The target was the DNA-binding protein YbiB from Zoogloeaceae.

Target sequence: MKYGPIIKEIGRGAKGARDLDTAAAAALFGDILDGVVPELELGAILLAFRIKSEALPELLGFKQAMDARTVQVAVPEGPRCVVLPTYNGARRQANLMPLVALLLAREGVPVLIQGRHDFETRVSPFELLAALDLHPAADAVEASAQLAQRRIACIGVDKLLPGLDPLLALRLRMGVRASGHTMAKLIDPC

Starting minibinder sequence: MKDAYEEIDEIAETAKSNEEFIERYAKAVRKRDYSDELLRFWAKDALLSGNISVSTLMERAEGSPRLQKAIKDVAKEFGLKID

All structures and effects described here were predicted by computation, and none was tested in an experiment.

## Mutant 1

The first change to the binder was Gly63→Arg, in a loop. The glycine's contacts were unknown, because the starting design could not be placed reliably on the target. Predicted affinity improved, and this mutant became the baseline. Arg63 lay against target Pro79, suggesting that a side chain here helped seat the loop despite the like charge of target Arg151 nearby.

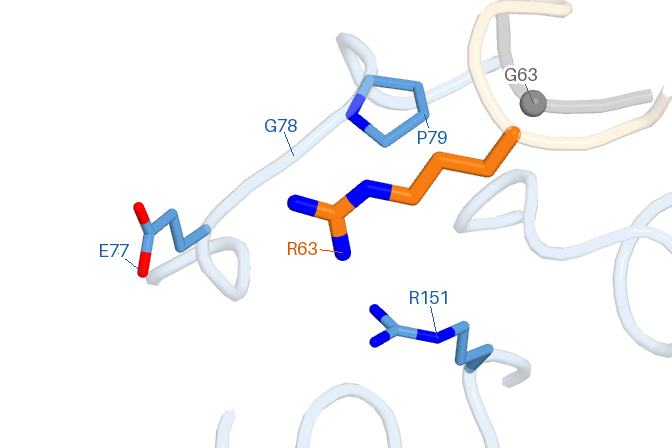
Gly63→Arg, with the old residue in gray, the new in orange, and target Glu77, Gly78, Pro79 and Arg151 in blue. These views use one predicted model apiece and draw its polar contacts as dashes; the discussion ignores those that don't recur across predictions.

## Mutant 2

Phe21→Ile replaced a ring in helix 2 that rested on target Val123 and Leu128. With this change, recognition was predicted to deteriorate, so Phe21 stayed. No dependable binding mode remained, perhaps because the shorter, branched isoleucine could not span both residues.

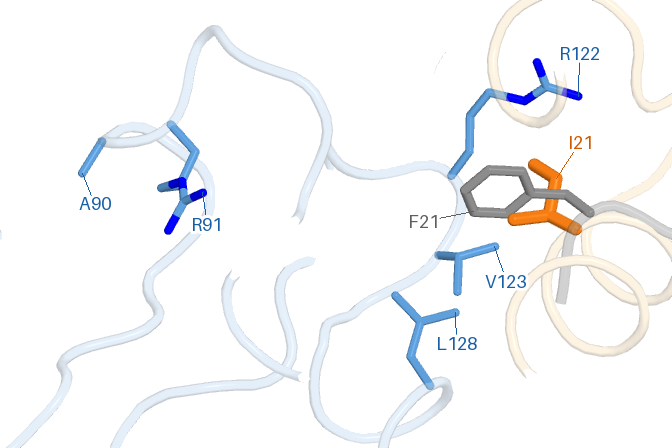
Phe21→Ile beside target Arg122, Val123 and Leu128.

## Mutant 3

Phe21→Met offered the same two target residues a flexible side chain. It seemed to hurt modelled binding and was discarded. The binder's placement was again uncertain, implying that the site favored the ring's size or flatness over hydrophobicity alone.

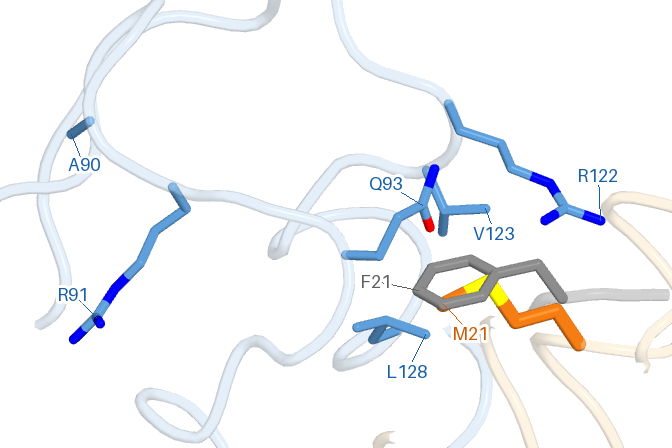
Phe21→Met beside target Gln93, Val123 and Leu128.

## Mutant 4

Arg60→Leu removed a positive charge in helix 4 that sat close to target Arg80. The mutant was predicted to be a better binder and became the baseline. Leu60 packed against target Val82, probably trading repulsion for a hydrophobic contact.

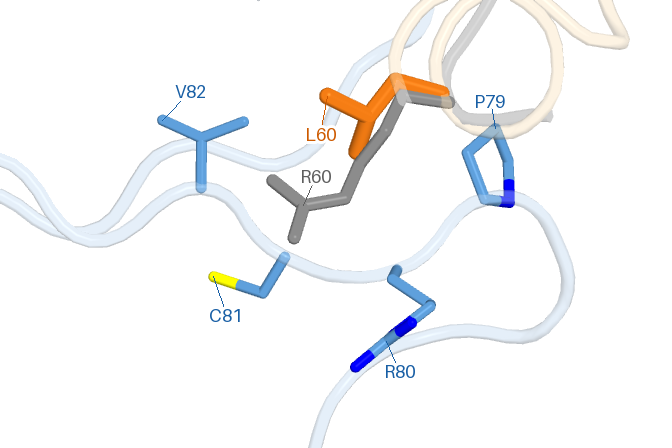
Arg60→Leu near target Arg80, Cys81 and Val82.

## Mutant 5

Ile22→Val, Arg66→Met and Leu67→Tyr came together. Ile22 had touched target Val123, Arg66 had formed a salt bridge with target Glu107 near target Arg106, and Leu67 had grazed target Leu104 and Val109. Predicted affinity diminished greatly, and the baseline stood. No reliable complex emerged. Losing the salt bridge may have contributed, but the three effects could not be separated.

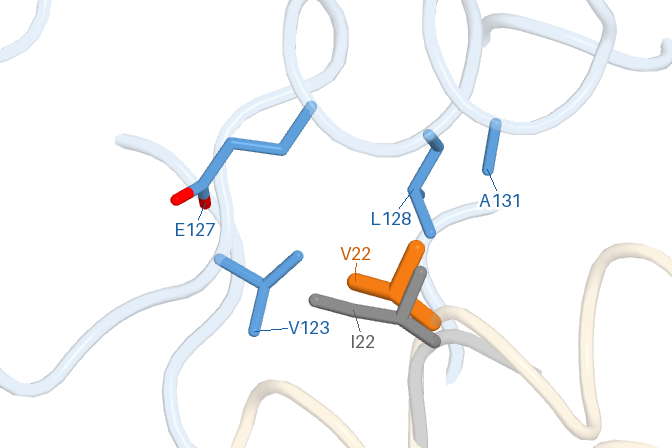
Ile22→Val among target Val123, Glu127, Leu128 and Ala131.

## Mutant 6

This mutant combined Arg32→Lys, Leu38→Met and Leu39→Met. Arg32 had no consistent partner, whereas in helix 3 Leu38 met target Leu99 and Leu103, and Leu39 met target Leu103 and Glu107. Recognition was expected to deteriorate sharply, so the changes were dropped. The binder lost its defined position, possibly because flexible methionines fitted the target's helical surface less snugly than leucines.

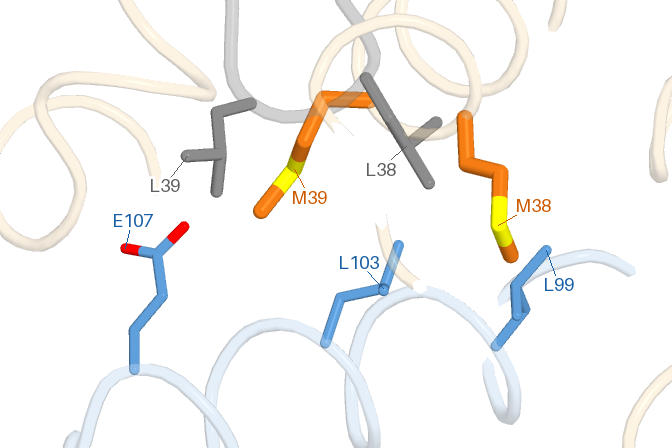
Leu38→Met and Leu39→Met opposite target Leu99, Leu103 and Glu107.

## Mutant 7

Glu62→Arg reversed the charge of a loop residue lying on target Pro79. It appeared to hurt computed binding badly, and Glu62 remained. With no trustworthy placement, there were no new contacts to explain the loss.

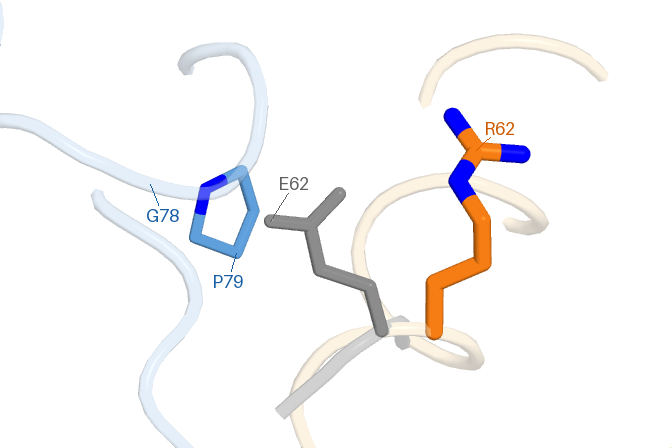
Glu62→Arg, overlaid on the baseline's pose, with target Gly78 and Pro79.

## Mutant 8

Arg63→Asn replaced a residue that touched target Pro79, hydrogen-bonded to the backbone of target Glu77 and lay near target Arg151. The mutant was predicted to bind on par with the baseline, which was kept. Asn63 only brushed target Pro79 and Glu107, so relief from repulsion may have offset the weaker contacts.

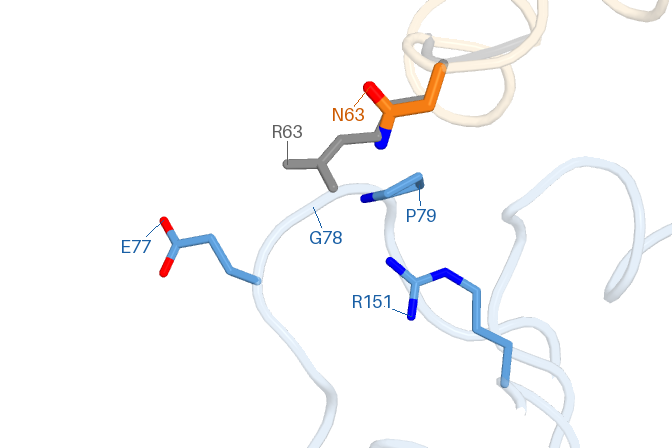
Arg63→Asn near target Glu77, Pro79 and Arg151.

## Mutant 9

Asn18→Val altered a helix 2 residue that touched target Val123 and hydrogen-bonded to the backbone of target Arg122. Predicted affinity fell far below that of the baseline, which stood. No clear binding mode survived, plausibly because valine's side chain cannot form hydrogen bonds.

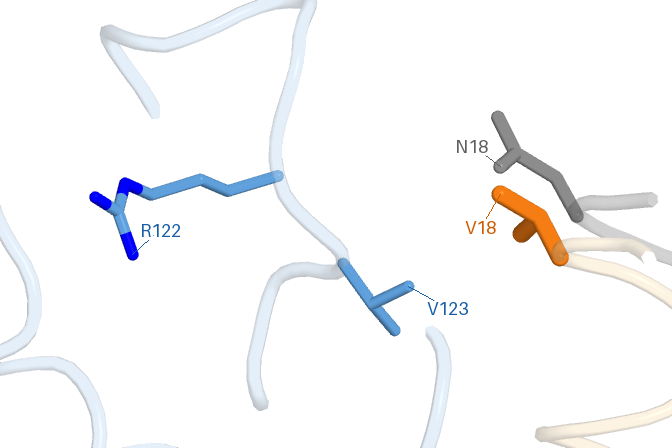
Asn18→Val beside target Arg122 and Val123.

## Mutant 10

Trp42→Met removed a large ring in helix 3 that covered target Val100 and Leu104. Recognition was predicted to deteriorate severely, so Trp42 stayed. The mutant could not be positioned with confidence, and methionine was probably too small to cover this hydrophobic patch.

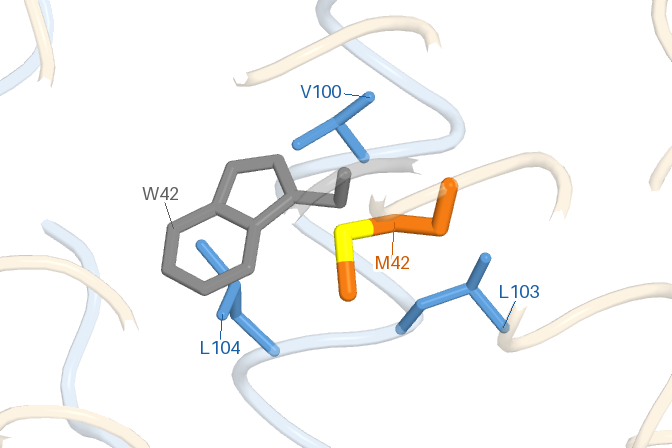
Trp42→Met opposite target Val100, Leu103 and Leu104.

## Mutant 11

Tyr5→Gln, Leu60→Phe and Glu62→Gln altered residues touching target Leu96, Val82 and Pro79, respectively. Together they seemed to help modelled binding and were carried forward. Each position kept its partner, while Gln5 added target Gln93, Phe60 added target Arg80 and Cys81, and binder Trp42 reached target Val82. Broader packing may have explained the gain, though no single change could be credited.

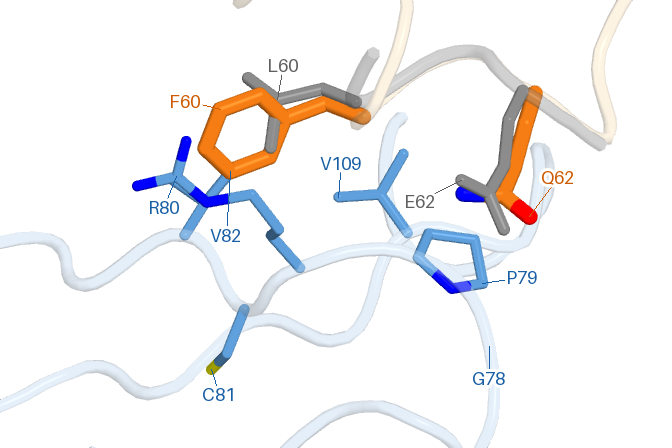
Leu60→Phe and Glu62→Gln along target Pro79, Arg80, Cys81 and Val82.

## Mutant 12

Phe60→Leu withdrew the ring from target Arg80, Cys81 and Val82. The mutant was predicted to be a much poorer binder and was set aside. It had no reliable placement, which suggested that this baseline depended on the ring's wider reach, although leucine had served earlier.

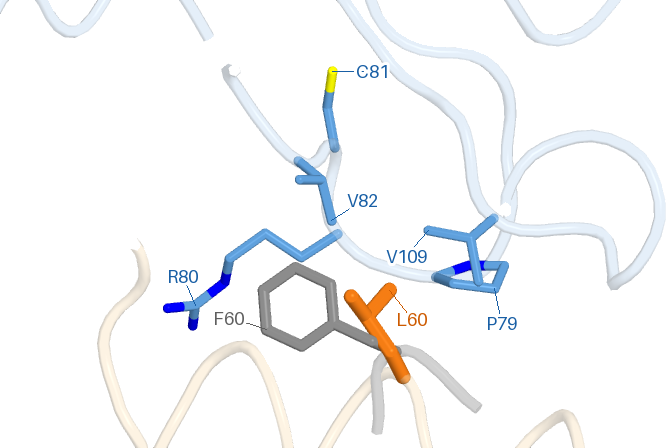
Phe60→Leu near target Arg80, Cys81 and Val82.

## Mutant 13

Phe60→Leu returned with Asn18→Pro and Arg32→Leu. Phe60 had the same three partners, Asn18 touched target Val123, and Arg32 had no lasting contact. Predicted affinity diminished, and the baseline stood.

Leu60 met target Val82 and Val109, Leu32 grazed target Leu99, and binder Ile22 gained target Glu127 and Leu128. However, Pro18 scarcely reached target Val123 and binder Trp42 lost target Val82. These losses, with that of the ring, may have outweighed the gains.

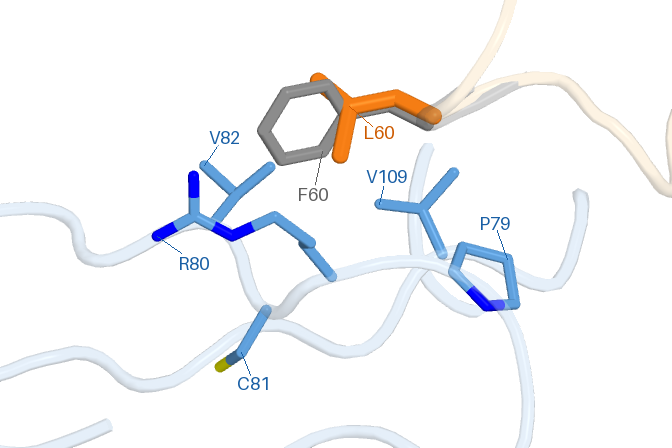
Phe60→Leu near target Arg80, Val82 and Val109.

## Mutant 14

Trp42→Met was combined with Leu57→Phe and Gln62→Arg. Trp42 had covered target Val82, Val100 and Leu104, Leu57 had no regular partner, and Gln62 had touched target Pro79. Recognition was expected to deteriorate greatly, and none of the changes was kept. No convincing complex formed. Mutant 10 made the missing tryptophan a likely cause, without excluding the others.

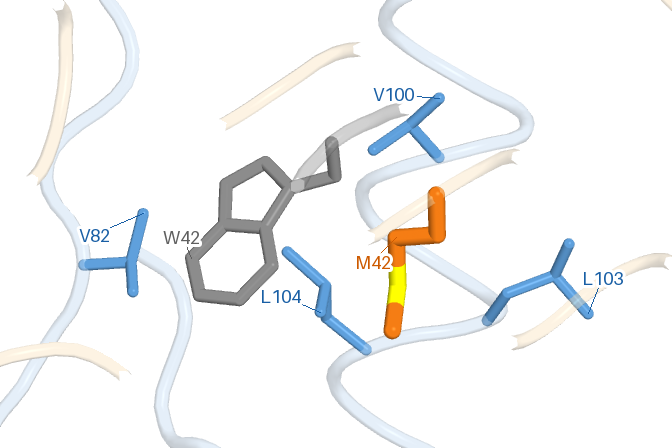
Trp42→Met, overlaid on the baseline's pose, with target Val82, Val100 and Leu104.

## Mutant 15

Asp33→Ala and Tyr34→Glu, at the end of helix 2, accompanied Phe60→Leu. Asp33 had no stable contact, Tyr34 lay on target Leu99 and Leu103, and Phe60 spanned target Arg80 to Val82. The set seemed to help computed binding and became the baseline.

Ala33 touched target Leu102, and Leu60 met target Val82 and Val109. Target Arg106 gained hydrogen bonds to the backbone of binder Ala33 and Glu34, plus a salt bridge with binder Asp36. Binder Ile22 and Arg32 reached target Leu128 and Leu99, respectively, while binder Trp42 lost target Val82. The new polar network may have compensated for removing two aromatic rings.

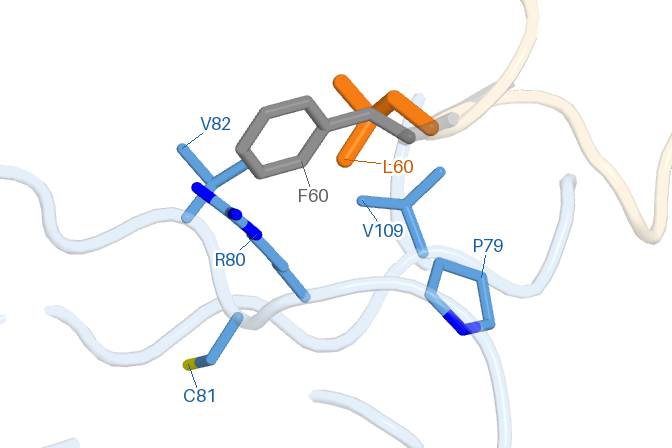
Phe60→Leu with target Cys81, Val82 and Val109.

## Mutant 16

Ile8→Leu, Arg32→Leu and Gln62→Arg came together. Ile8 had touched target Ala94, Arg32 had met target Leu99, and Gln62 had lain on target Gly78 and Pro79. The mutant was predicted to be a better binder and became the baseline.

Arg62 kept both contacts and added a hydrogen bond to the backbone of target Gly78. Leu32 gave target Leu99 a nonpolar partner, while Leu8 only skimmed target Ala94 to Leu96. Binder Gln5 and Asp9 gained packing against target Gln93, but binder Met1 and Ile22 lost target Leu96 and Leu128, respectively. The gain could not be assigned to one change, though the contrast with mutant 7 suggested that tolerance of Arg62 depended on the surrounding sequence.

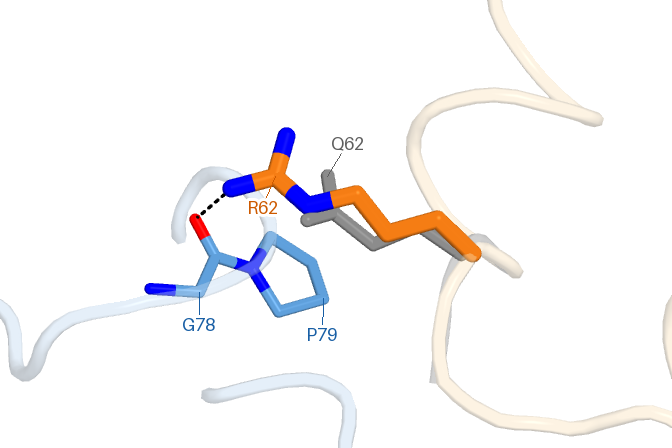
Gln62→Arg beside target Gly78 and Pro79.

## Mutant 17

This mutant carried Tyr25→Met, Leu32→Ala and Leu39→His. Tyr25 had touched target Leu128 and hydrogen-bonded to the backbone of target Asn95. Leu32 had met target Leu99, and Leu39 had met target Leu103 and Glu107. Predicted affinity diminished steeply, and the baseline was kept. The binder's position became uncertain, perhaps because it gave up a hydroxyl group and hydrophobic packing at once.

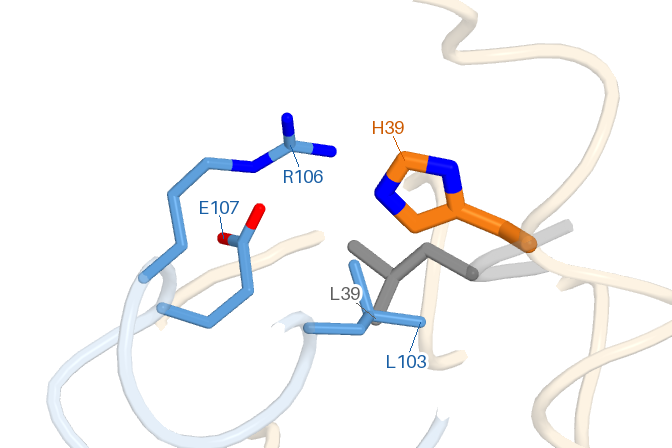
Leu39→His opposite target Leu103, Arg106 and Glu107.

## The resulting design

Mutant 16 was the best design overall, with a confidently modelled interface and far better predicted binding than the start.

Final sequence: MKDAQEELDEIAETAKSNEEFIERYAKAVRKLAESDELLRFWAKDALLSGNISVSTLMELARRSPRLQKAIKDVAKEFGLKID

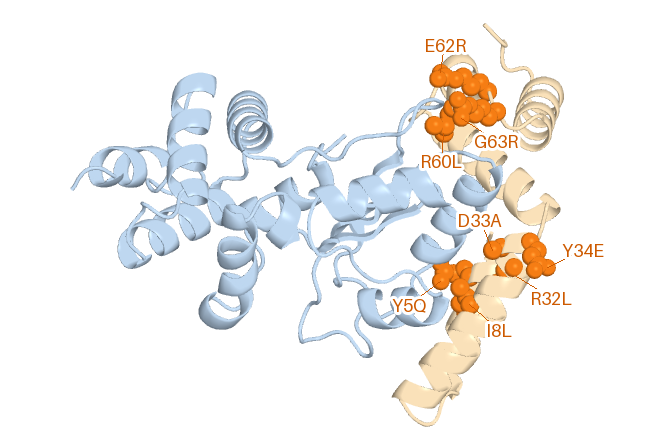
The final complex, with the target in pale blue, the binder in pale orange and side chains that differ from the start as orange spheres.

The predictions favored large aromatic side chains against the target's hydrophobic patches: binder Phe21 on target Val123 and Leu128, and binder Trp42 on target Val100 and Leu104. Binder Tyr25, Leu32, Leu38 and Leu39 extended this packing, though they were varied only in combinations. Binder position 60 favored a hydrophobic residue against target Val82, with the choice of leucine or phenylalanine depending on context.

Around this core, the favored design had Asn18 by target Val123 and Gln5 by target Gln93. Its small Ala33 and acidic Asp36 engaged target Arg106, its basic Arg66 paired with target Glu107, and its loop residues 62 and 63 lay against target Pro79. The predictions argued against shrinking the binder's rings at 21 and 42, valine at 18, arginine at 60 and glycine at 63. They accepted arginine at 62 only alongside other changes.